The target is a sulfurtransferase TusA family protein from a Nitrospinota bacterium, and the binder is an antibody Fv, a heavy and a light variable domain. The patch they share poses a mixed chemical problem. An isoleucine and a phenylalanine offer greasy surface, but around them lie lysines, arginines, aspartates and glutamates. A binder has to cover the greasy part while giving each nearby charge a suitable partner, and a side chain that serves one neighbor may offend the next. Everything said here about structure or binding comes from computer prediction, and none of it has been measured in the laboratory.

Target sequence: MVGQTPATIADKFIDISNEVCPMSFVLTKLAIEELADGQVLELVCGAGDPVRNISIQLKDEGHTIINVKREGEKHFRLQIRKNN

Starting antibody, heavy and light chains: VH: EVQLVQSGAEVKKPGASVKVSCKASGFTFTDFGMHWVRQRPGQGLEWIGWINTRNGLTMFDPKFQGKARITVDASISTAYLELSRLRSDDTAVYYCSRQKLLYWGQGTLVTVSS VL: AVVMTQTPLSLPVTLGQPASISCKSSQSLLDDDGGIFLNWFQQRPGQSPKRLIYLVSKRDSGVPDRFSGSGSGTDFTLKISRVEAEDLGVYYCWQTLENPLTFGQGTKLEIK

Modelled complex:
């Protein structure tokens, strides 16, 4: 268990797995606003509609989803780079 | 107001270890990762590594892997850098920083000499 | 690891005159989405480094407009249109595209 695992370093962390729209997106947008452009938000959300909906909205806002990882049965971990 | 306040200067002999602290205030400690960077005398900056303060995941420049250890104590909003088996060329100012070097601690001089 | 090379390492200047610092990366800093992750930092004597420029050319909040960044691919330039006494110090480029994060060697801006 030696060596560095390749991963994008996140600047801010948020967990919205207990949130539903529209609050999940509002909280995500507020978190992104605390970043400088080009910085990375790491976000945990629910599987299914939550991850699909947040992904669509982040892309519509012009941000980039640079990593998606399933965590357990019901969650996803996303890394989002702020563009704009 | 975001503040990162580091522990005081250290003088060590070769072969010893040192642990530098970085106490954070003005923000939720576990919402942001923490970087460590060093600056050797008359030389530039070197990135040592980073810690996810929420889950403890670390990442290091390979040249510090096995030499540096980064930990946190979230209950007191403090990050730590520990360096082992110190050599004279580890003499440097060590900085903690948040958000890819947007906010910086004041630095901690570690001197390693016989 | 991405190697960042700055030139010159020491730049003597006269106040009021322009200054220019070059930074070259060993590989492209362009990501898949068109962002170029090259930053410039200023370290005044006795102080912690401060970010000046991100994404090649975007000035951070509070940075005077006499500072400008440019470049593409692997070649980047920081310019100061008219050097003031408060600009003295060391300037670093650094890249945030690839881990490990890497810095240039620094350019010391000093009075002739």
């Amino acid at each position: 268990m030696v060596g560095q695992t390749p991963a994008t370093i996140a600047d801010k962390f948020i967990d919205i797995s207990n949130e539903v729209c529209p609050m999940s997106f509002v909280l995500t947008k507020l978190a992104i606003e605390e970043l400088a452009d080009g910085q990375v938000l790491e976000l945990v959300c629910g599987a299914g509609d939550p991850v699909r909906n947040i992904s669509i909205q982040l892309k519509d806002e012009g941000h980039t989803i640079i990593n998606v990882k399933r965590e357990g049965e019901k969650h996803f971990r996303l890394q989002i780079r702020k563009n704009n | 107001e975001v503040q990162l306040v580091q522990s005081g200067a250290e003088v060590k002999k070769p072969g010893a270890s040192v642990k530098v602290s970085c106490k954070a205030s003005g923000f939720t400690f576990t919402d942001f990762g923490m970087h460590w960077v060093r600056q050797r005398p008359g030389q530039g900056l070197e990135w040592i590594g980073w810690i996810n303060t929420r889950n403890g995941l670390t990442m290091f420049d390979p040249k510090f892997q096995g030499k540096a250890r980064i930990t946190v104590d979230a209950s007191i909003s403090t990050a730590y850098l520990e360096l082992s088996r110190l050599r004279s060329d580890d003499t440097a100012v060590y900085y903690c920083s948040r958000q890819k070097l947007l906010y910086w601690g004041q630095g901690t001089l570690v001197t390693v000499s016989s | 690891a991405v190697v960042m090379t700055q030139t010159p390492l020491s730049l003597p200047v006269t106040l009021g005159q322009p200054a220019s610092i070059s930074c070259k990366s060993s590989q492209s800093l362009l990501d898949d989405d068109g962002g170029i992750f090259l930053n410039w930092f200023q370290q005044r004597p006795g102080q912690s480094p401060k970010r000046l420029i991100y994404l090649v050319s975007k000035r951070d909040s509070g940075v005077p407009d006499r500072f400008s960044g440019s470049g593409s691919g692997t070649d980047f330039t920081l310019k100061i249109s008219r050097v003031e006494a408060e600009d003295l110090g060391v300037y670093y480029c650094w890249q945030t595209l690839e881990n490990p994060l890497t810095f240039g060697q620094g350019t010391k801006l000093e009075i002739k």

Residues are numbered sequentially along each chain. In the starting model, heavy Trp47, Trp50 and His35 covered target Ile9, while heavy Trp50, Asn52 and Arg54 lay against target Phe13. Heavy Lys100 reached target Asp11. The light chain worked at the other end of the site, where its Asp31 paired with target Arg81, its Lys58 paired with target Asp37, and its Phe37 rested on target Gly38 and Arg81. This antibody was the first reference. Each round tested one mutation against the reference of the moment, and a mutation was carried forward only if it gave a better prediction.

The first round changed heavy Lys100 to Glu, in the third heavy-chain loop. The lysine side chain formed a salt bridge with target Asp11, hydrogen-bonded to the backbone of target Ile9 and lay against that isoleucine. With glutamate, predicted affinity fell by a large margin, and the starting antibody remained the reference. The model no longer placed the antibody dependably, so no new contacts could be read. A likely reason is charge: in this version of the design, the mutation replaced the partner of an aspartate with a second acid.

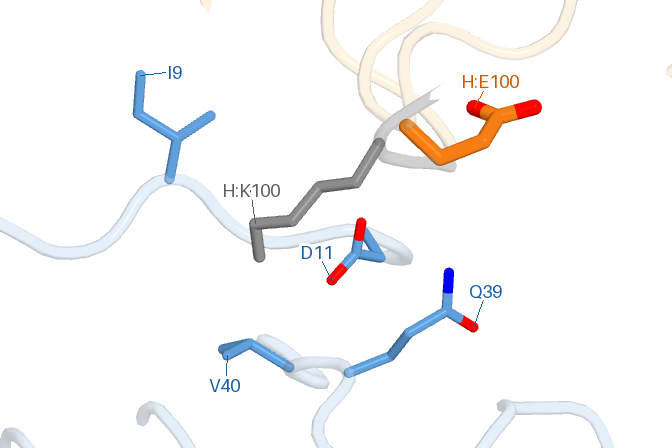
Heavy Lys100 to Glu, with the old side chain in gray, the new one in orange and target residues Ile9, Asp11, Gln39 and Val40 in blue. Throughout, dashed lines are the polar contacts of just the one model drawn; the text goes by what most predictions agree on, which may be fewer bonds.

The second round turned to heavy Thr53, in the second heavy-chain loop, which made only marginal contact with target Phe13. The mutation was Thr53 to Ser, which trims away a methyl group and keeps the hydroxyl. Predicted affinity was essentially unchanged, and the reference stayed as it was. Serine touched Phe13 as lightly as threonine had, which fits a small change at a position that contributes little.

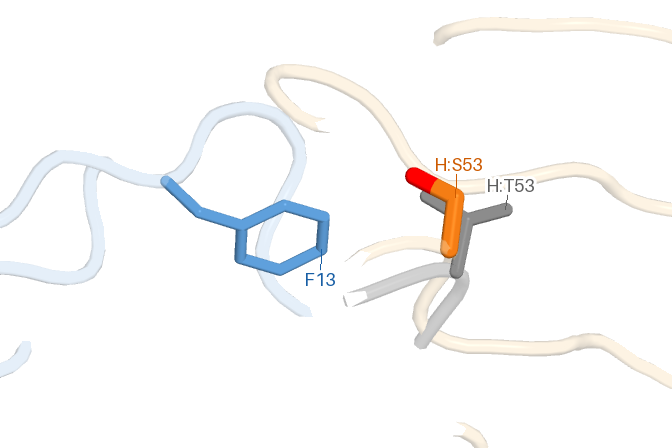
Heavy Thr53 to Ser, beside target Phe13.

Next came light Gly35, in the first light-chain loop. Glycine has no side chain to extend, and it had no lasting contact with the target. It was mutated to Lys. Predicted affinity rose clearly, and the antibody with light Lys35 became the new reference. The lysine formed a salt bridge with target Asp37 and lay against target Asn83. The gain probably reflects a positive charge placed within reach of an acidic residue, where before there had been no side chain at all.

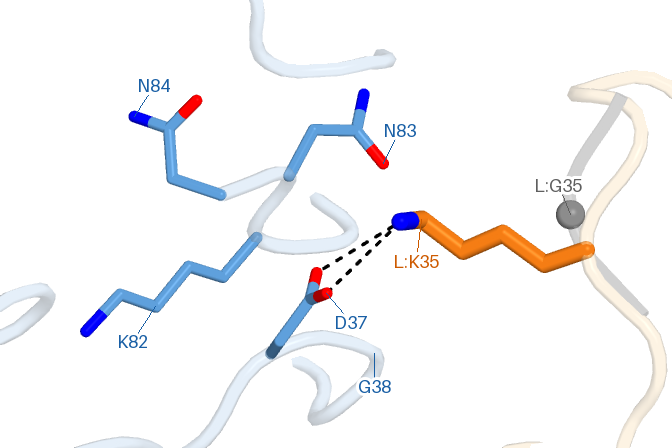
Light Gly35 to Lys, with target residues Asp37, Gly38, Lys82, Asn83 and Asn84.

The fourth round returned to heavy Lys100, now in the antibody carrying light Lys35. The lysine still bridged to target Asp11 and bonded to the backbone of Ile9, and it lay against both residues. This time the mutation was Lys100 to His, a shorter side chain that is usually only partly charged near neutral pH. Predicted affinity dropped steeply, and the reference was kept. Again the model gave no trustworthy placement. Like glutamate, histidine gives up lysine's long reach and full positive charge, so the loss of the bond to Asp11 is a reasonable suspect in both rounds.

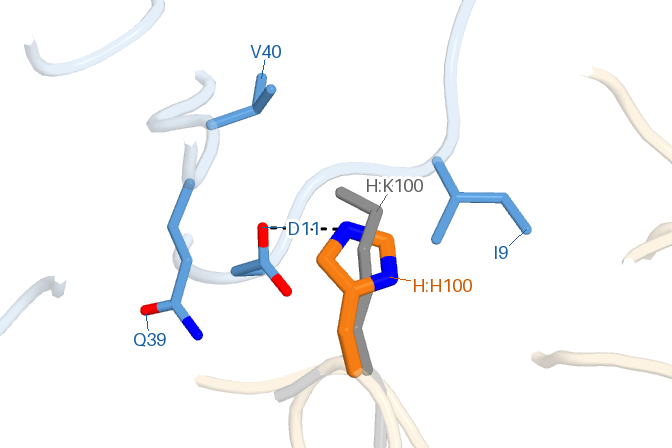
Heavy Lys100 to His, with target residues Ile9, Asp11, Gln39 and Val40.

Heavy Asn52, in the second heavy-chain loop, lay against target Phe13. The fifth round mutated it to Leu, which is similar in size but purely hydrophobic. Next to a phenylalanine that might look like a natural exchange. Predicted affinity nevertheless fell far below that of the reference, which did not change. The antibody could not be positioned with any confidence, so the contacts cannot show what failed. It may be that the position needs a polar group, which leucine lacks.

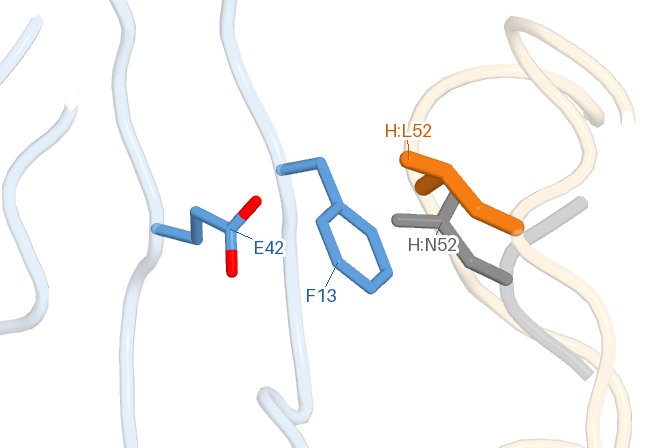
Heavy Asn52 to Leu, near target residues Phe13 and Glu42.

In the sixth round heavy Phe32, in the first heavy-chain loop, was changed to Trp. The phenylalanine had rested on target Lys12 alone. Predicted affinity rose clearly, and heavy Trp32 joined light Lys35 in the reference. The tryptophan spread over target Asp11, Lys12, Glu34 and Leu35. Nearby, the backbone of heavy Gly33 gained a hydrogen bond to the backbone of Asp11, and heavy Gln99 now lay against target Gln39, while heavy Lys100 no longer lay against Ile9. The larger aromatic surface, covering four residues instead of one, is the simplest explanation.

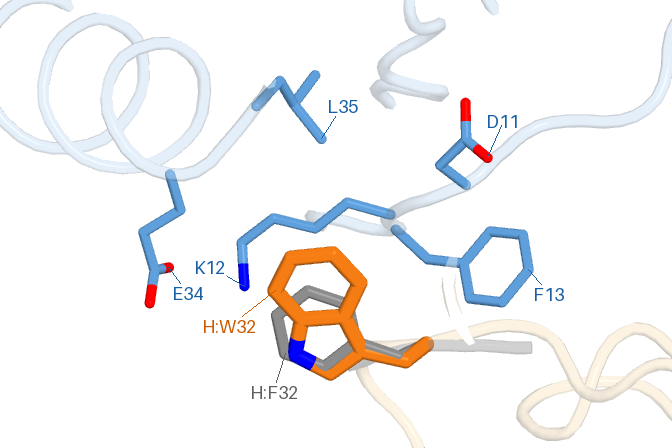
Heavy Phe32 to Trp, with target residues Asp11, Lys12, Phe13, Glu34 and Leu35.

With Trp32 in place, heavy Lys100 was examined again. It kept its salt bridge with target Asp11 and its bond to the backbone of Ile9. The mutation was Lys100 to Trp, which removes the charge and adds a broad aromatic ring. Predicted affinity stayed about level, so the reference was retained. The new tryptophan left Asp11 and settled on target Gln39. Heavy Trp50 gained contact with target Ala10 and light Tyr54 with target Ala36, while heavy His35 lost Ile9 and heavy Met59 lost target Pro6. The new packing may roughly have paid for the lost salt bridge. It is also notable that losing the lysine no longer ruined the prediction, and only Trp32 had been added to the reference since the histidine round.

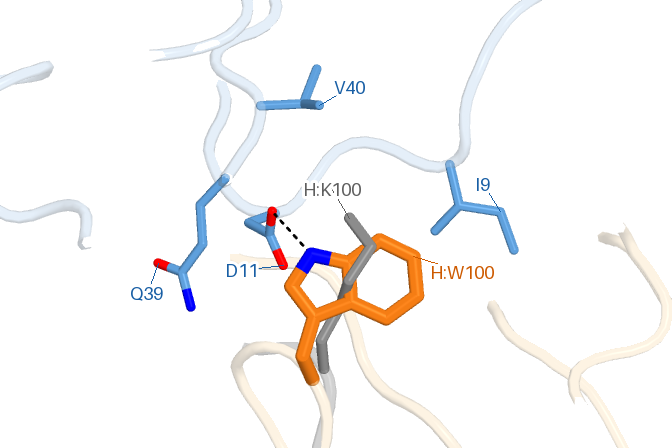
Heavy Lys100 to Trp, with target residues Ile9, Asp11, Gln39 and Val40.

The eighth round moved to light Leu55, in the second light-chain loop, which lay against target Asp37. It was mutated to Gln, whose amide can form hydrogen bonds. Predicted affinity fell, and leucine stayed. Yet glutamine did bond to Asp37, through both its backbone and its side chain. Elsewhere, the backbone of heavy Gln99 gained a bond to Gln39, and heavy Asn52 lost one to target Glu42. Perhaps the added hydrogen bonds did not repay the loss of a hydrophobic side chain.

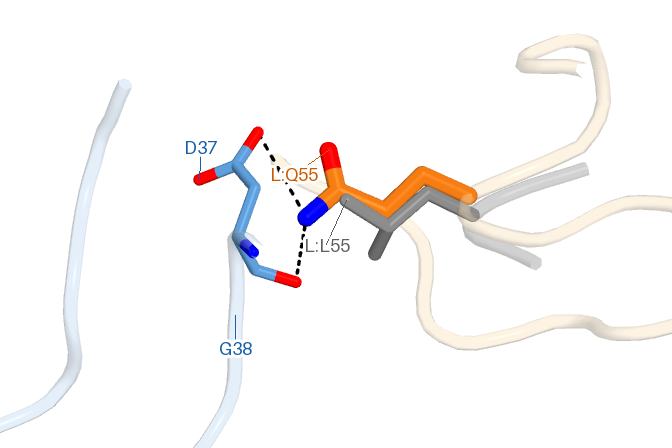
Light Leu55 to Gln, with target residues Asp37 and Gly38.

Light Asn99, in the third light-chain loop, rested on target Ile9. Its mutation to Asp kept the size nearly constant and added a negative charge. Predicted affinity fell, and the reference was unchanged. The aspartate still rested on Ile9, and the only other recorded difference was that heavy Met59 lost Pro6, a loss that had also accompanied the neutral tryptophan mutation. The contacts therefore do not explain the decline, though the new charge is a possible cause.

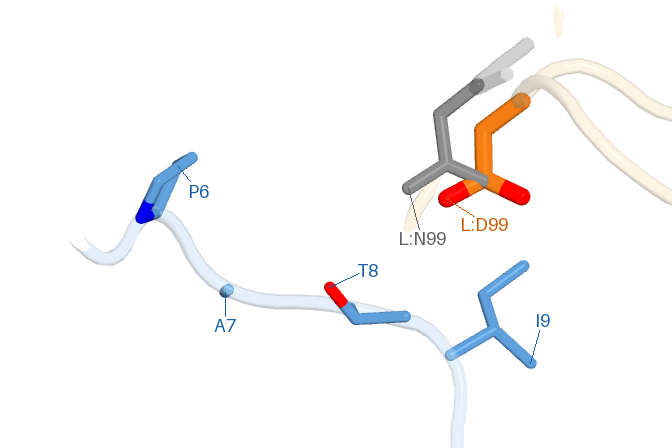
Light Asn99 to Asp, with target residues Pro6, Ala7, Thr8 and Ile9.

The tenth round changed heavy Thr30 to Ile, at the edge of the first heavy-chain loop. The threonine had only a glancing contact with target Phe13. Predicted affinity did not move appreciably, and threonine was kept. Isoleucine had the same faint contact, so the extra hydrophobic bulk apparently found little to cover.

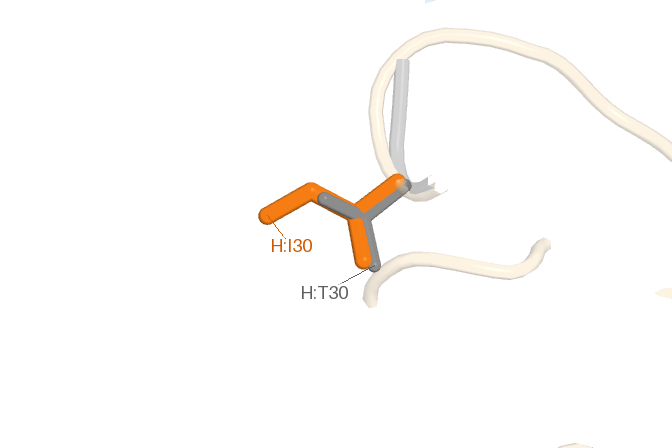
Heavy Thr30 to Ile, a position with no target residue close enough to be drawn.

Light Phe37, in the first light-chain loop, lay against target Gly38 and Arg81. The next mutation, Phe37 to Tyr, kept the aromatic ring and added a hydroxyl. Predicted affinity declined, and the reference stood. Tyrosine held both old contacts and gained a hydrogen bond to Arg81. However, light Asp33 gave up its hydrogen bond and packing with target Thr64 and formed a salt bridge with Arg81 instead, and heavy Met59 lost Pro6. One reading is that the new polar bond did not make up for the disturbed contact at Thr64.

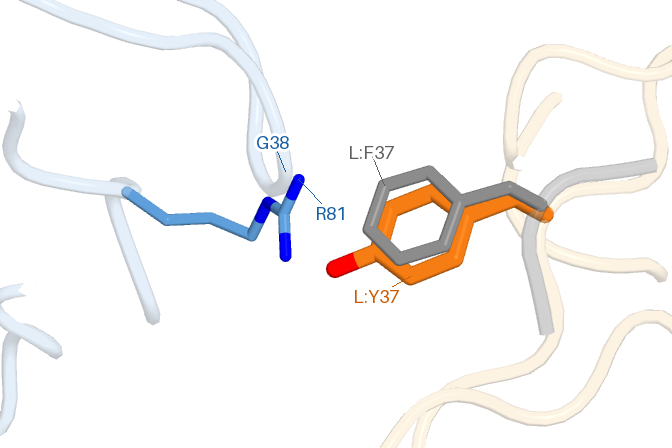
Light Phe37 to Tyr, with target residues Gly38 and Arg81.

Light Leu55 was then tested a second time, now as Leu55 to Ile, which moves a branch of the side chain but keeps it hydrophobic. The leucine still lay against target Asp37. Predicted affinity was practically the same, and leucine remained. Isoleucine kept the contact with Asp37. Heavy Asn52 again lost its bond to Glu42, as it had with glutamine, so that loss alone is unlikely to account for glutamine's poorer result. Hydrophobic character seems to matter more here than exact shape.

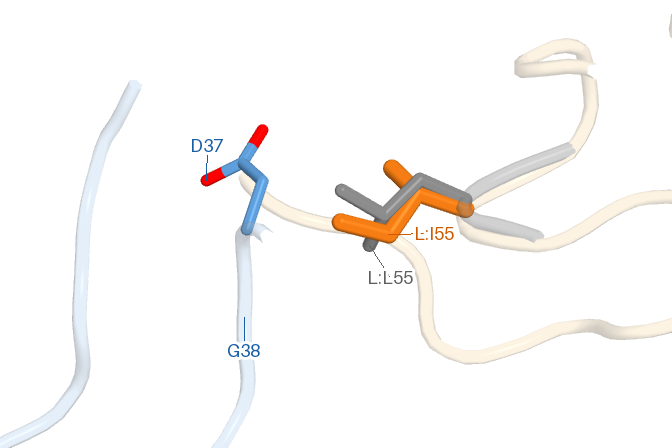
Light Leu55 to Ile, with target residues Asp37 and Gly38.

The thirteenth round repeated the first mutation, heavy Lys100 to Glu, in a reference that now carried light Lys35 and heavy Trp32. The lysine was still bridged to Asp11 and bonded to the backbone of Ile9. This time predicted affinity rose clearly, and heavy Glu100 entered the reference. Its side chain hydrogen-bonded to target Gln39 and lay against it, while its backbone bonded to Asp11. Heavy Trp50 also gained Ala10 and light Tyr54 gained Ala36, as in the tryptophan round, and heavy Met59 lost Pro6. The glutamate still sat near the like-charged Asp11, but its bond to Gln39, which tryptophan had not formed, may have outweighed that cost.

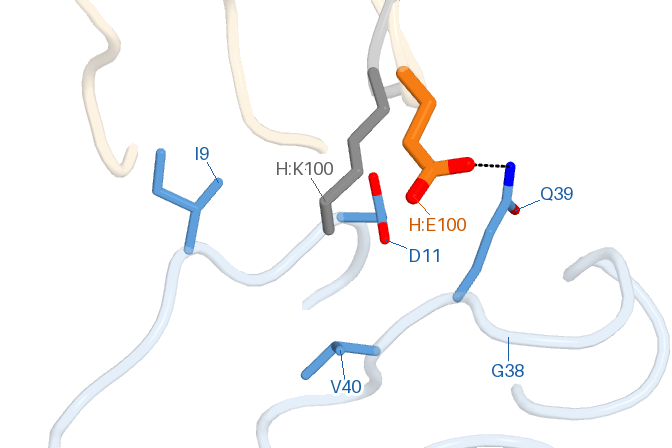
Heavy Lys100 to Glu in the antibody with heavy Trp32 and light Lys35, with target residues Ile9, Asp11, Gly38, Gln39 and Val40.

Heavy Asn55, in the second heavy-chain loop, came within marginal reach of target Arg77. It was mutated to Gln, which has the same amide on a longer chain. Predicted affinity showed no real change, and asparagine stayed. Glutamine did lie against Arg77, but that added contact appears to have been worth little.

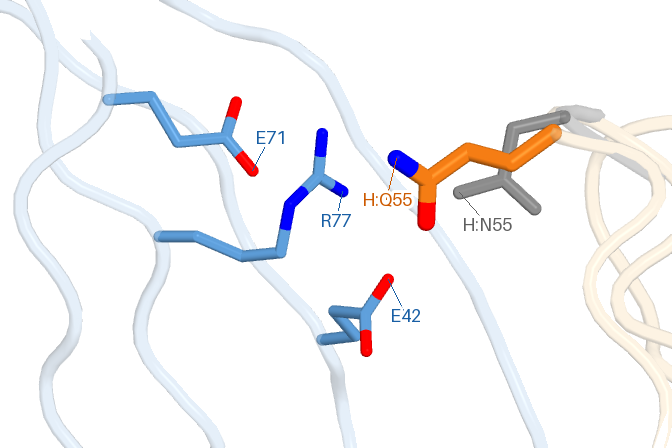
Heavy Asn55 to Gln, with target residues Glu42, Glu71 and Arg77.

Heavy Arg54, in the same loop, lay against target Phe13. Its mutation to Glu reversed the charge. Predicted affinity fell sharply, and arginine was retained. Glutamate still touched Phe13 and even formed a salt bridge with Arg77, but it also came close to Glu42, another acid. That repulsion probably cost more than the new salt bridge returned.

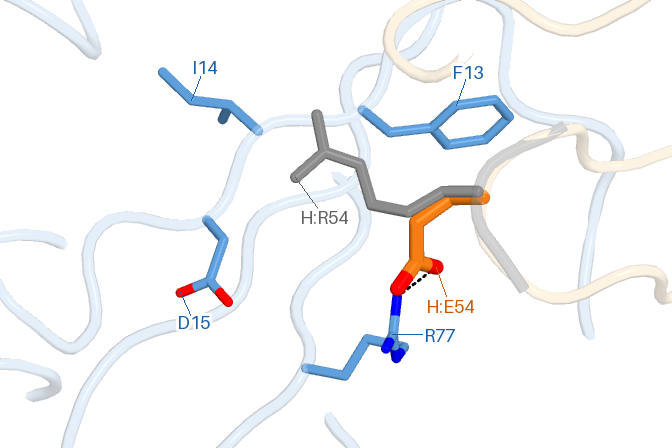
Heavy Arg54 to Glu, with target residues Phe13, Ile14, Asp15 and Arg77.

The best design overall was therefore the one from the thirteenth round, carrying light Lys35, heavy Trp32 and heavy Glu100. Its predicted affinity was far above that of the starting antibody.

Best antibody, heavy and light chains: VH: EVQLVQSGAEVKKPGASVKVSCKASGFTFTDWGMHWVRQRPGQGLEWIGWINTRNGLTMFDPKFQGKARITVDASISTAYLELSRLRSDDTAVYYCSRQELLYWGQGTLVTVSS VL: AVVMTQTPLSLPVTLGQPASISCKSSQSLLDDDGKIFLNWFQQRPGQSPKRLIYLVSKRDSGVPDRFSGSGSGTDFTLKISRVEAEDLGVYYCWQTLENPLTFGQGTKLEIK

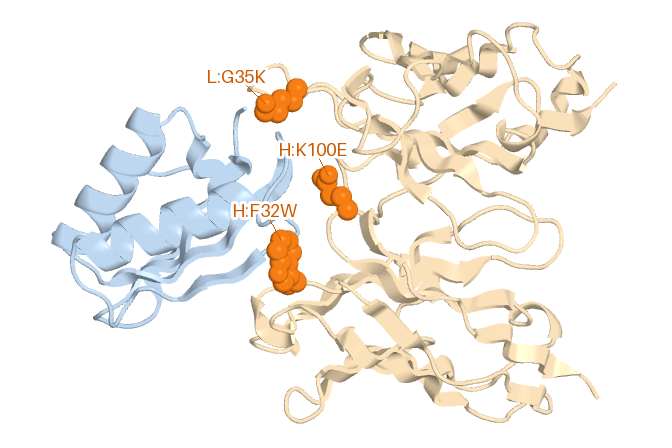
The whole complex of the best design, with the target in pale blue, the antibody in pale orange and the side chains that differ from the start as orange spheres.

The predictions favor a binder that treats this site as two linked regions. On the heavy-chain side, broad aromatic residues should cover the greasy surface. Trp47 and Trp50 sat on Ile9 in the model, though neither was tested by mutation, and at position 32 tryptophan was preferred to phenylalanine. Beside Phe13, position 52 favored asparagine over leucine, and position 54 favored a positive arginine over a glutamate that approached Glu42.

On the light-chain side, Asp37 calls for positive charge. Lys35 supplied it with a clear predicted gain, alongside the untested Lys58. Position 55 should stay hydrophobic, since leucine and isoleucine were equivalent and glutamine was worse. Position 37 favored plain phenylalanine over tyrosine, and position 99 favored neutral asparagine over aspartate, for reasons the contacts leave open.

Heavy position 100 carries the subtlest lesson. Before Trp32 was present, replacing lysine with glutamate or histidine was predicted to be very harmful. Afterwards, tryptophan was neutral and glutamate was better. Trp32 may have relieved the design of its dependence on the bond between Lys100 and Asp11, but glutamate was never tried with Trp32 or Lys35 alone, so their separate influence is unknown. A mutation that fails in one background can deserve another test after its neighbors change.

Heavy positions 30, 53 and 55 tolerated the conservative changes tried and offer little leverage. What to avoid is an acid brought near Glu42, a polar group in place of useful hydrophobic surface, and the assumption that one more hydrogen bond or salt bridge must mean tighter predicted binding.